Researcher: The target is the cell division protein ZapA from Aerococcaceae, or possibly one domain of it: MERNLRFKAKIAGKEYTIVGQKSALHLNSVVDIVNNQLQQLTELTPELSNEDRSILMSVNAISDQLMKEQQILELEKEIEQLKTQIESKQSARPNYSRRDQSNSHQVPYERE

The starting binder is an antibody Fv, numbered sequentially along each chain: VH: QITLKESGPTLVKPTQTLTLTCTVSGFSMKGSGIHWIRQPPGKALEWLGVIFYGGKKFYNAAFMSRLTITKDNSKNQVVLTMNNMDPVDTATYYCARAHHYGHPLDYWGQGTLVTVSS VL: DIQMTQSPSSLSASVGDRVTITCKASQDISDNLAWYQQKPGKAPKLLIYDAKKLHTGVPDRFSGSGYGTDFTFTISSLQPEDIATYFCQQYDDTSVTFGQGTKLEIK

Modelled complex:
């Protein structure tokens, strides 16, 4: 059963209670990043309200999340290509010196 | 290549102030916390404090009256200052990085032994 | 502060043995626990984080388990290069604490 933490944070001068399963150390890091991003937006867009800056920050955060998800997909594809490359080399030259060289049978699956 | 390196004096007299610098490379301090940890000879690790990307700090309550952690982002440096050193403060001092959004100390400096003796 | 109590303080085992070290937190820390290996004269190395996740490059003979207050670190088949002191560390609170360490020797 996972724990819920009630964490008090100060964001842009206001106090909030954040409820979640992450540590206080993690949530402090998140709040620090949020406050710095809002400060940067304040310097770039001094004419906007705090509400408008918060919406812009949310858009930027979702955009970054989507970019990171795309990067994860590309990395997963690269990992799979490297795994296939490694398996091709091992199949072409049996590695009888591998650490896990048991007497386990190998069953061929090809029916040609 | 991610590295952290502690630098500063290796011998300090009792009552003097210790200043150690952690120089980081291979990563942006944005999104990272830099911790200071010490280890007296033959003893357990003692956490001293952390400074976050935005400058927020937390200190071990046992040391907070004489401990200051600061950073200079332009130099990629984090500085530990500890006042009123005593022979019991003899230890190897480490700086270490906390991963962005995670909090394990995934990269450590090599450490520097600081001896407090007259 | 959250106290971390490690057991045993030292242990001796043979190559190939299964080794188990435990760590108990004085309060619920969820899965916010890491395990480190420290060889003499060297900085600690991260092995396991979030109680059970293997850090990059760490051999899979190392494992961790637990949630809440009771945590276990296991080496499934001890190797000669595993001579070290092992530490747990909680990072649930802003005041980080370490266990006192377990010195592992090979007989």
């Amino acid at each position: 059963m996972e724990r819920n933490l009630r964490f008090k944070a100060k964001i842009a001068g206001k106090e909030y209670t954040i409820v979640g399963q992450k540590s206080a150390l993690h949530l402090n890091s998140v709040v620090d990043i949020v406050n710095n991003q809002l400060q940067q937006l304040t310097e770039l867009t001094p004419e906007l309200s705090n509400e408008d800056r918060s919406i812009l920050m949310s858009v930027n955060a979702i955009s970054d999340q989507l970019m990171k998800e795309q990067q994860i997909l590309e990395l997963e594809k690269e990992i799979e290509q490297l795994k296939t490359q490694i398996e091709s080399k091992q199949s072409a030259r049996p590695n009888y010196s591998r650490r896990d060289q048991s007497n386990s049978h190998q069953v061929p699956y090809e029916r040609e | 290549q991610i590295t952290l390196k502690e630098s500063g004096p290796t011998l300090v007299k009792p009552t003097q102030t210790l200043t150690l610098t952690c120089t980081v490379s291979g990563f942006s301090m944005k999104g990272s916390g830099i911790h200071w940890i010490r280890q007296p000879p033959g003893k357990a690790l003692e956490w001293l404090g952390v400074i976050f990307y935005g400058g927020k700090k937390f200190y071990n309550a046992a040391f907070m009256s004489r401990l200051t952690i600061t950073k200079d982002n332009s130099k990629n440096q984090v500085v530990l200052t500890m006042n009123n050193m005593d022979p019991v403060d003899t230890a190897t001092y480490y700086c270490a990085r906390a991963h962005h959004y995670g909090h394990p100390l995934d990269y450590w400096g090599q450490g520097t032994l600081v001896t407090v003796s007259s | 502060d959250i106290q971390m109590t490690q057991s045993p303080s030292s242990l001796s085992a043979s190559v190939g043995d299964r080794v188990t070290i435990t760590c108990k937190a004085s309060q619920d820390i969820s899965d916010n626990l890491a395990w480190y290996q420290q060889k003499p004269g060297k900085a600690p190395k991260l092995l396991i984080y979030d109680a059970k996740k293997l850090h990059t490059g760490v051999p899979d003979r190392f494992s961790g388990s637990g949630y809440g207050t009771d945590f276990t670190f296991t080496i499934s088949s001890l190797q000669p290069e595993d001579i070290a002191t092992y530490f747990c560390q909680q990072y649930d609170d802003t005041s980080v604490t370490f266990g006192q360490g377990t010195k592992l020797e090979i007989k």

Where is the site?

Modeller: It comprises the target's N-terminal residues, the Q21 to S23 loop and the helix that follows. All structures and binding effects here are computed rather than measured, and may be mistaken.

Researcher: The first step is VL N32Y. What is expected?

Modeller: Binding is likely improved over the start, which has no reliable pose. The new tyrosine, in CDR-L1, hydrogen-bonds to the backbone of target Q21 and rests against K22 and S23. Its ring probably offers reach and surface that asparagine lacks. This becomes the best design so far, and each step builds on, and is compared with, whichever design holds that place.

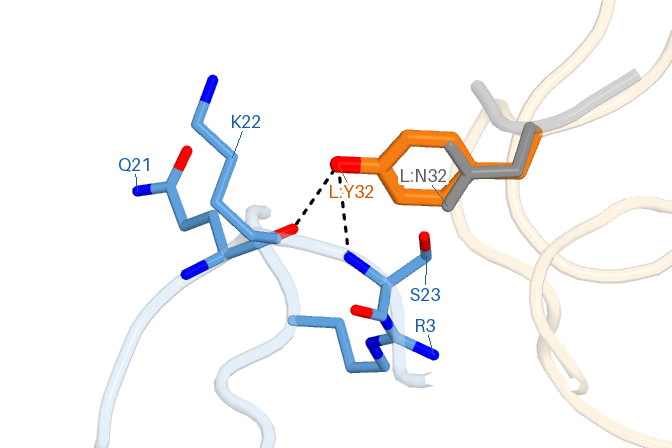
VL N32Y is shown near target R3, Q21, K22 and S23, with the old side chain gray, the new one orange and target residues blue. Dashes in these pictures mark polar contacts in a single prediction; the text follows the consensus of the predictions, so the two can differ.

Researcher: Is complex formation favoured or disfavoured by VL Y32E/D93L?

Modeller: Strongly disfavoured in the prediction, with no dependable pose, so both edits are dropped. Glutamate replaces the ring that lies on the target loop, while VL D93 in CDR-L3 only grazes target L25. Losing tyrosine is the likelier cause, though the edits aren't separated.

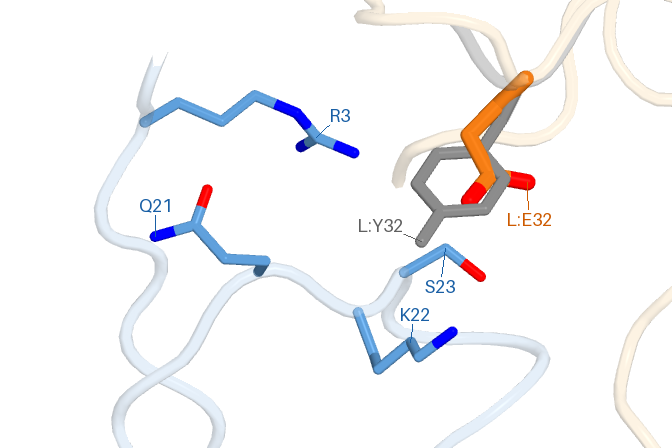
VL Y32E is shown with target R3, Q21, K22 and S23.

Researcher: What impact does VH K30R have?

Modeller: Negligible, most likely. Neither positively charged side chain makes a lasting target contact from this CDR-H1 position. Elsewhere, the backbone of VL D28 gains a hydrogen bond to target R3, without evident benefit. Lysine stays.

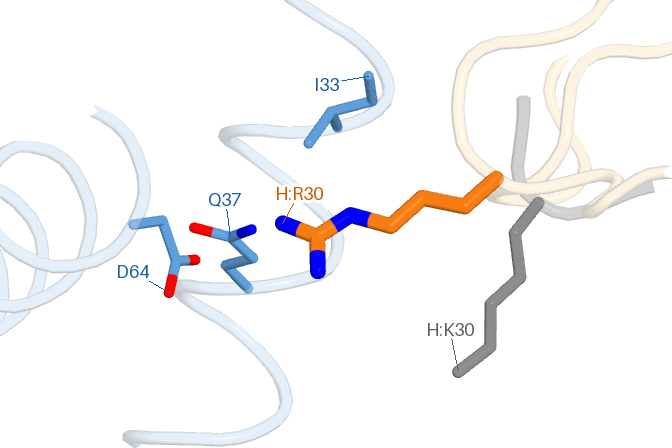
VH K30R is shown with target I33, Q37 and D64.

Researcher: Take VH K30R/G102Q with VL Y32N: better, worse or equivalent?

Modeller: A far worse predicted binder, with no trustworthy placement, so none is kept. VH K30 and G102, the latter in CDR-H3, have no stable contacts to lose. Reverting VL Y32 undoes the earlier gain and may be explanation enough, although glutamine could also disturb CDR-H3.

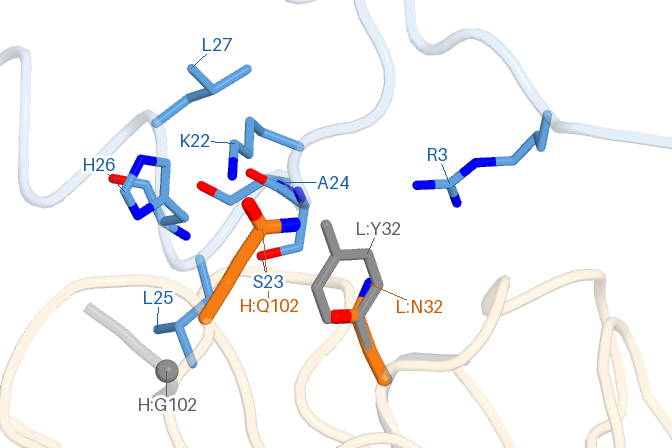
VL Y32N and VH G102Q are overlaid on the earlier pose, near target R3 and K22 through L27.

Researcher: Would VH G54L with VL D28Q bind any differently?

Modeller: Yes, it is expected to bind much more weakly, and its pose is uncertain. VH G54 in CDR-H2 hydrogen-bonds through its backbone to target D32, and VL D28 in CDR-L1 lies against target R3. Leucine may strain a turn suited to glycine, while glutamine removes a negative charge beside arginine. Either could matter, and both are discarded.

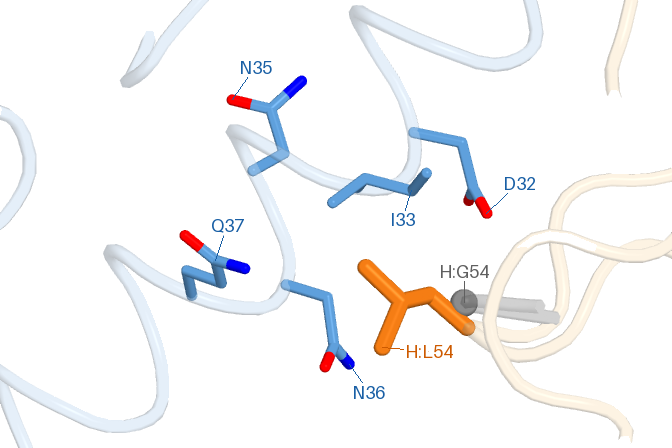
VH G54L is overlaid on the earlier pose, near target D32, I33 and N36.

Researcher: What is expected of VH F58S?

Modeller: Binding is likely impaired, so phenylalanine stays. Its ring in CDR-H2 sits against target N28, and the serine variant has no settled pose. Serine is probably too small to cover that part of the helix.

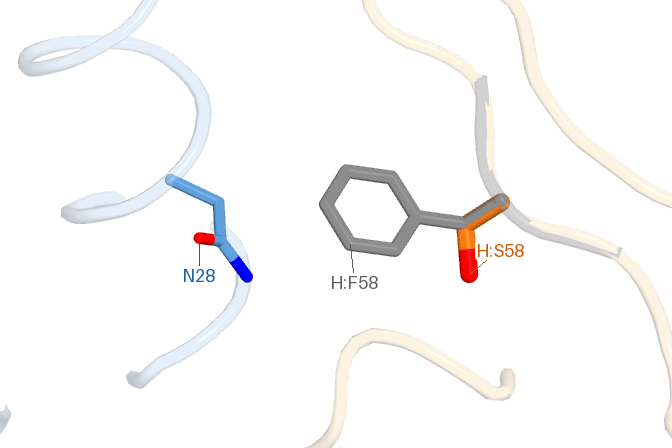
VH F58S is overlaid on the earlier pose, near target N28.

Researcher: How does VH F52H/G54S/H103F affect complex formation?

Modeller: It is predicted to be heavily disfavoured, with no reliable pose, and the edits are dropped. In CDR-H2, VH F52 spans target L25, N28, S29 and D32, and VH G54 bonds to that same aspartate. VH H103 in CDR-H3 touches target L25 and H26, hydrogen-bonding to the latter. The edits make the first ring more polar, restrict the backbone and remove the second ring's hydrogen bonding, so no single cause stands out.

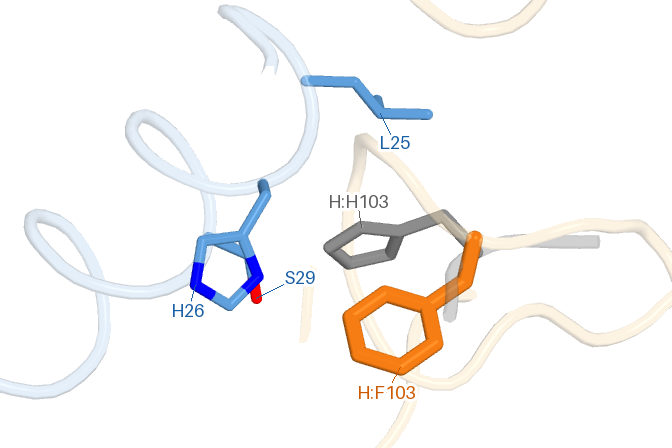
VH H103F is overlaid on the earlier pose, near target L25, H26 and S29.

Researcher: And the impact of VH K56L?

Modeller: Negative, most likely, so lysine remains. In CDR-H2 it lies against target D32, where its charge is probably welcome. Leucine touches target N28 and D32 and adds a backbone hydrogen bond to D32. However, target L25 loses its packing with VH F52 and VL T94 and its backbone bond with VL D92. Those losses seem to outweigh the local gains.

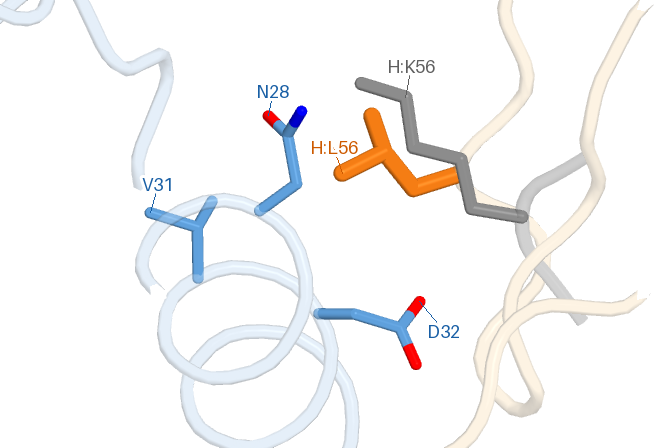
VH K56L is shown with target N28, V31 and D32.

Researcher: How does VL D93P rate?

Modeller: As a much worse binder in the model, with no credible pose, so it is set aside. The aspartate only brushes target L25, which explains little. Proline restricts the backbone, though, and may distort neighbouring VL D92, whose backbone bonds to that leucine.

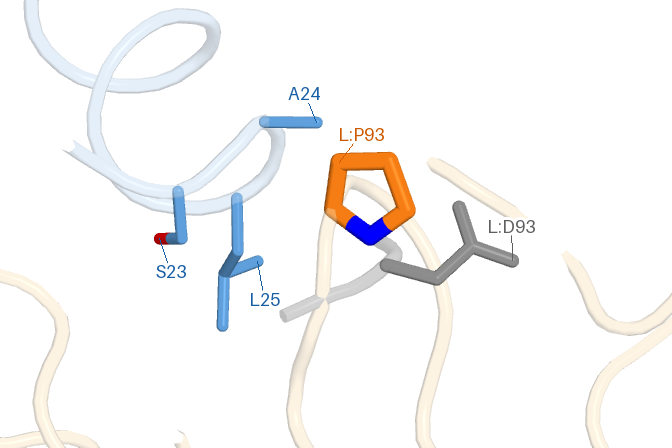
VL D93P is overlaid on the earlier pose, near target S23, A24 and L25.

Researcher: Would VH Y53V change binding?

Modeller: Yes, it is predicted to bind more strongly and becomes the best design so far. This CDR-H2 position keeps its backbone bond to target D32 and its contact with I33, but no longer touches N36. The pose shifts, so the smaller valine may let the loop settle better, though the contacts alone don't explain the gain.

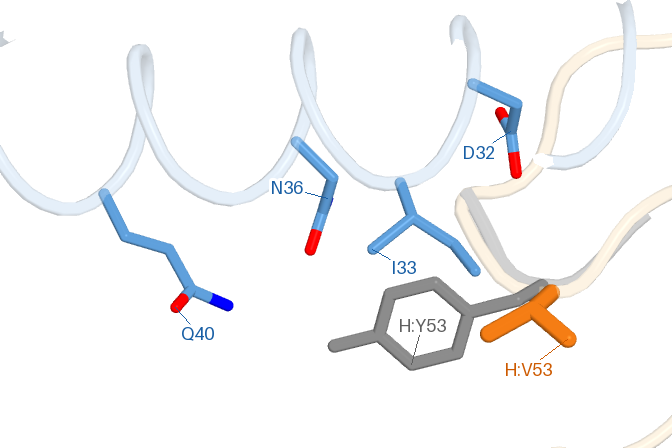
VH Y53V is shown with target D32, I33, N36 and Q40.

Researcher: What is the outlook for VH G33I/Y101T/G102A?

Modeller: Binding is likely improved, and all three carry forward. In CDR-H1, VH I33 lightly touches target S29, where glycine has no regular contact. In CDR-H3, VH T101 gives up tyrosine's packing and backbone bond with target H26, and VH A102 loses a faint touch on target L25.

As the pose shifts, the VH G55 backbone bonds to target D32, and VH H103 regains its packing on target L25 and its bond to H26. Meanwhile VH F52 and VL T94 leave target L25, and VH V53 leaves target I33. The benefit may lie in this reseating, and no one edit can take the credit.

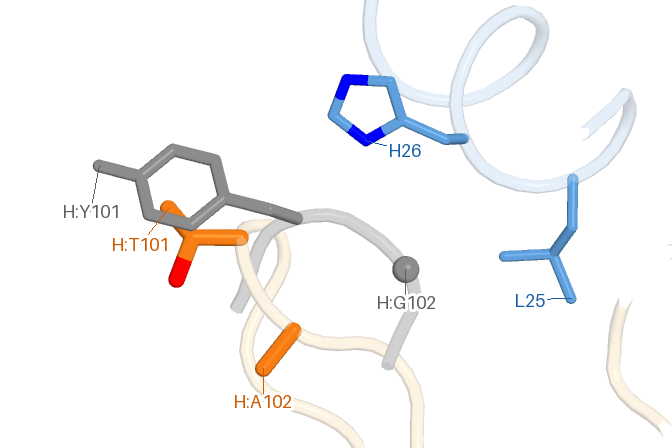
VH Y101T/G102A is shown with target L25 and H26.

Researcher: Does VL D92R favour or disfavour the complex?

Modeller: It strongly disfavours it in the prediction, so aspartate stays. This CDR-L3 residue forms a salt bridge with target R3. Arginine keeps the backbone bonds to target A24 and L25 but loses the bridge, and VL D28 loses its backbone bond to target R3. Although VH F52 and VL T94 return to target L25, putting a positive charge beside R3 probably costs much more.

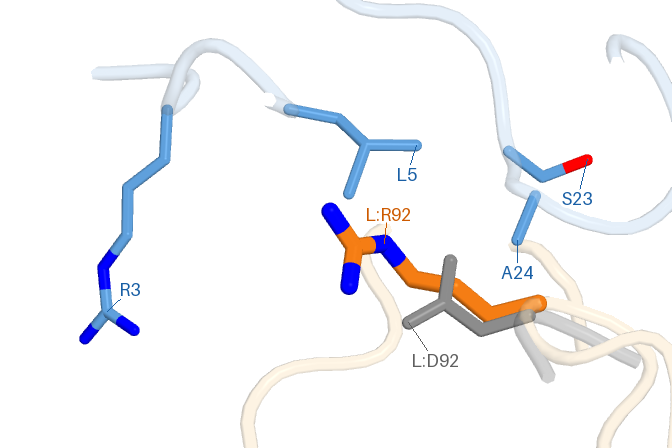
VL D92R is shown with target R3, L5, S23 and A24.

Researcher: What effect does VH P104A with VL Y91T have?

Modeller: Positive, most likely, and both join the best design so far. VH position 104 in CDR-H3 has no persistent contact either way, and VL position 91 in CDR-L3 still just skims target S23 and L25. Elsewhere, VH F52 and VL T94 recover target L25 and VH V53 recovers target I33, while VH G55 loses its bond to target D32. The effect looks indirect, perhaps because smaller residues let the loops adjust.

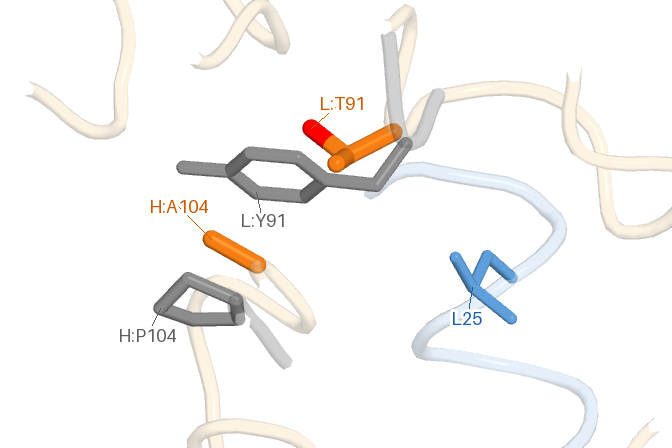
VL Y91T and VH P104A are shown with target L25.

Researcher: Is VL Y32I better, worse or equivalent?

Modeller: It gives a far worse predicted binder that can't be reliably placed, so tyrosine stays. Isoleucine has neither a flat ring for target K22 and S23 nor a hydroxyl for the Q21 backbone. Hydrophobicity alone appears insufficient.

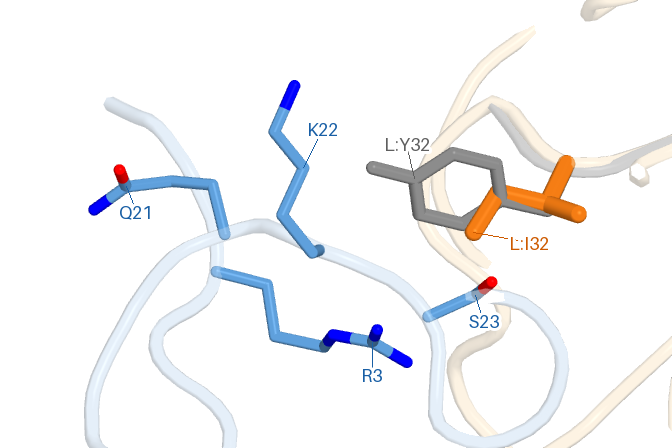
VL Y32I is overlaid on the earlier pose, near target R3, Q21, K22 and S23.

Researcher: Would VH G54K with VL Y32F/D93L bind differently?

Modeller: Yes, far more weakly as modelled, with no clear pose, so nothing carries forward. Phenylalanine keeps the ring but cannot bond to target Q21, lysine replaces the glycine at target D32, and leucine alters a residue at the edge of target L25. With three edits together, the hydroxyl's importance remains unproven.

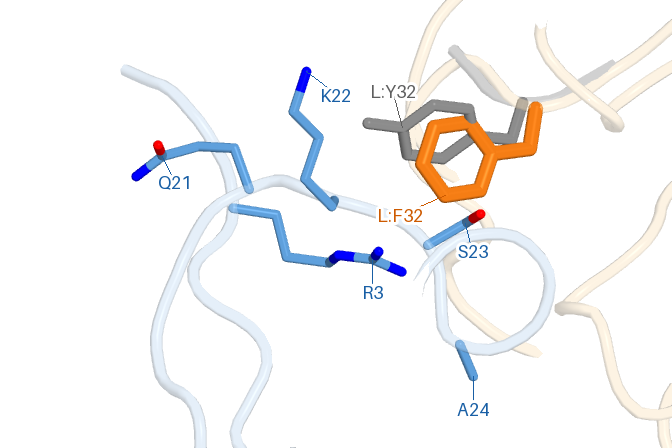
VL Y32F is overlaid on the earlier pose, near target R3 and Q21 through A24.

Researcher: What is expected of VH H103I?

Modeller: Binding is likely impaired, and histidine is retained. Isoleucine still lies against target L25 and H26 but loses the hydrogen bond to H26, suggesting that this position needs polar chemistry as well as bulk.

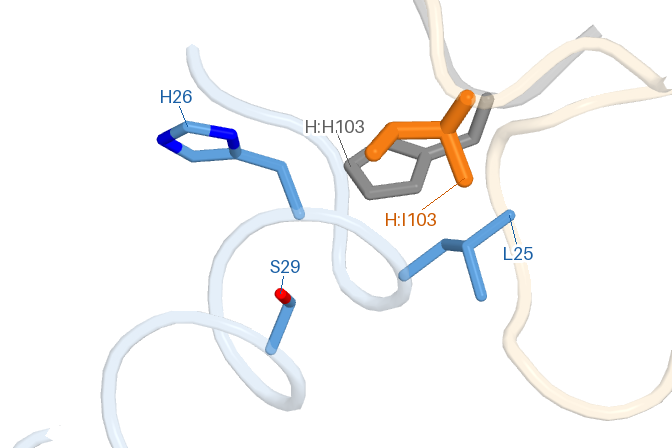
VH H103I is shown with target L25, H26 and S29.

Researcher: Which design is best overall?

Modeller: The one carrying VH G33I/Y53V/Y101T/G102A/P104A and VL N32Y/Y91T. It is predicted to bind far better than the start, with a confidently modelled interface. Its sequence is: VH: QITLKESGPTLVKPTQTLTLTCTVSGFSMKGSIIHWIRQPPGKALEWLGVIFVGGKKFYNAAFMSRLTITKDNSKNQVVLTMNNMDPVDTATYYCARAHHTAHALDYWGQGTLVTVSS VL: DIQMTQSPSSLSASVGDRVTITCKASQDISDYLAWYQQKPGKAPKLLIYDAKKLHTGVPDRFSGSGYGTDFTFTISSLQPEDIATYFCQQTDDTSVTFGQGTKLEIK

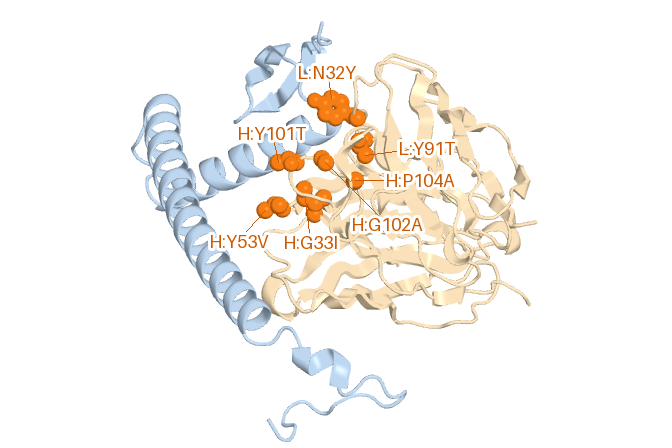
The whole final complex is shown with the target pale blue, the binder pale orange and side chains that differ from the start as orange spheres.

Researcher: What does this target want from a binder?

Modeller: At the target's N-terminus and loop, the predictions favour tyrosine at VL 32 for both packing and hydrogen bonding. They also favour an acidic VL D92, pairing with target R3 while its backbone holds target A24 and L25. VL D28, S30 and framework Y67 also meet target R3.

Along the helix, they favour aromatic VH F52 and F58 and a hydrogen-bonding histidine at VH 103. The backbones of VH V53, G54 and K56 bond to target D32, VL T94 meets target L25 and N28, and VH T101 ends up against target H26. Compact valine suits VH 53, while smaller residues at VH 101, VH 104 and VL 91 are supported only in combinations.

The predictions argue against arginine at VL 92, proline at VL 93, leucine at VH 56, serine at VH 58 and isoleucine at VL 32 or VH 103. Keeping VH G54 also looks prudent, though its replacements always come with other edits.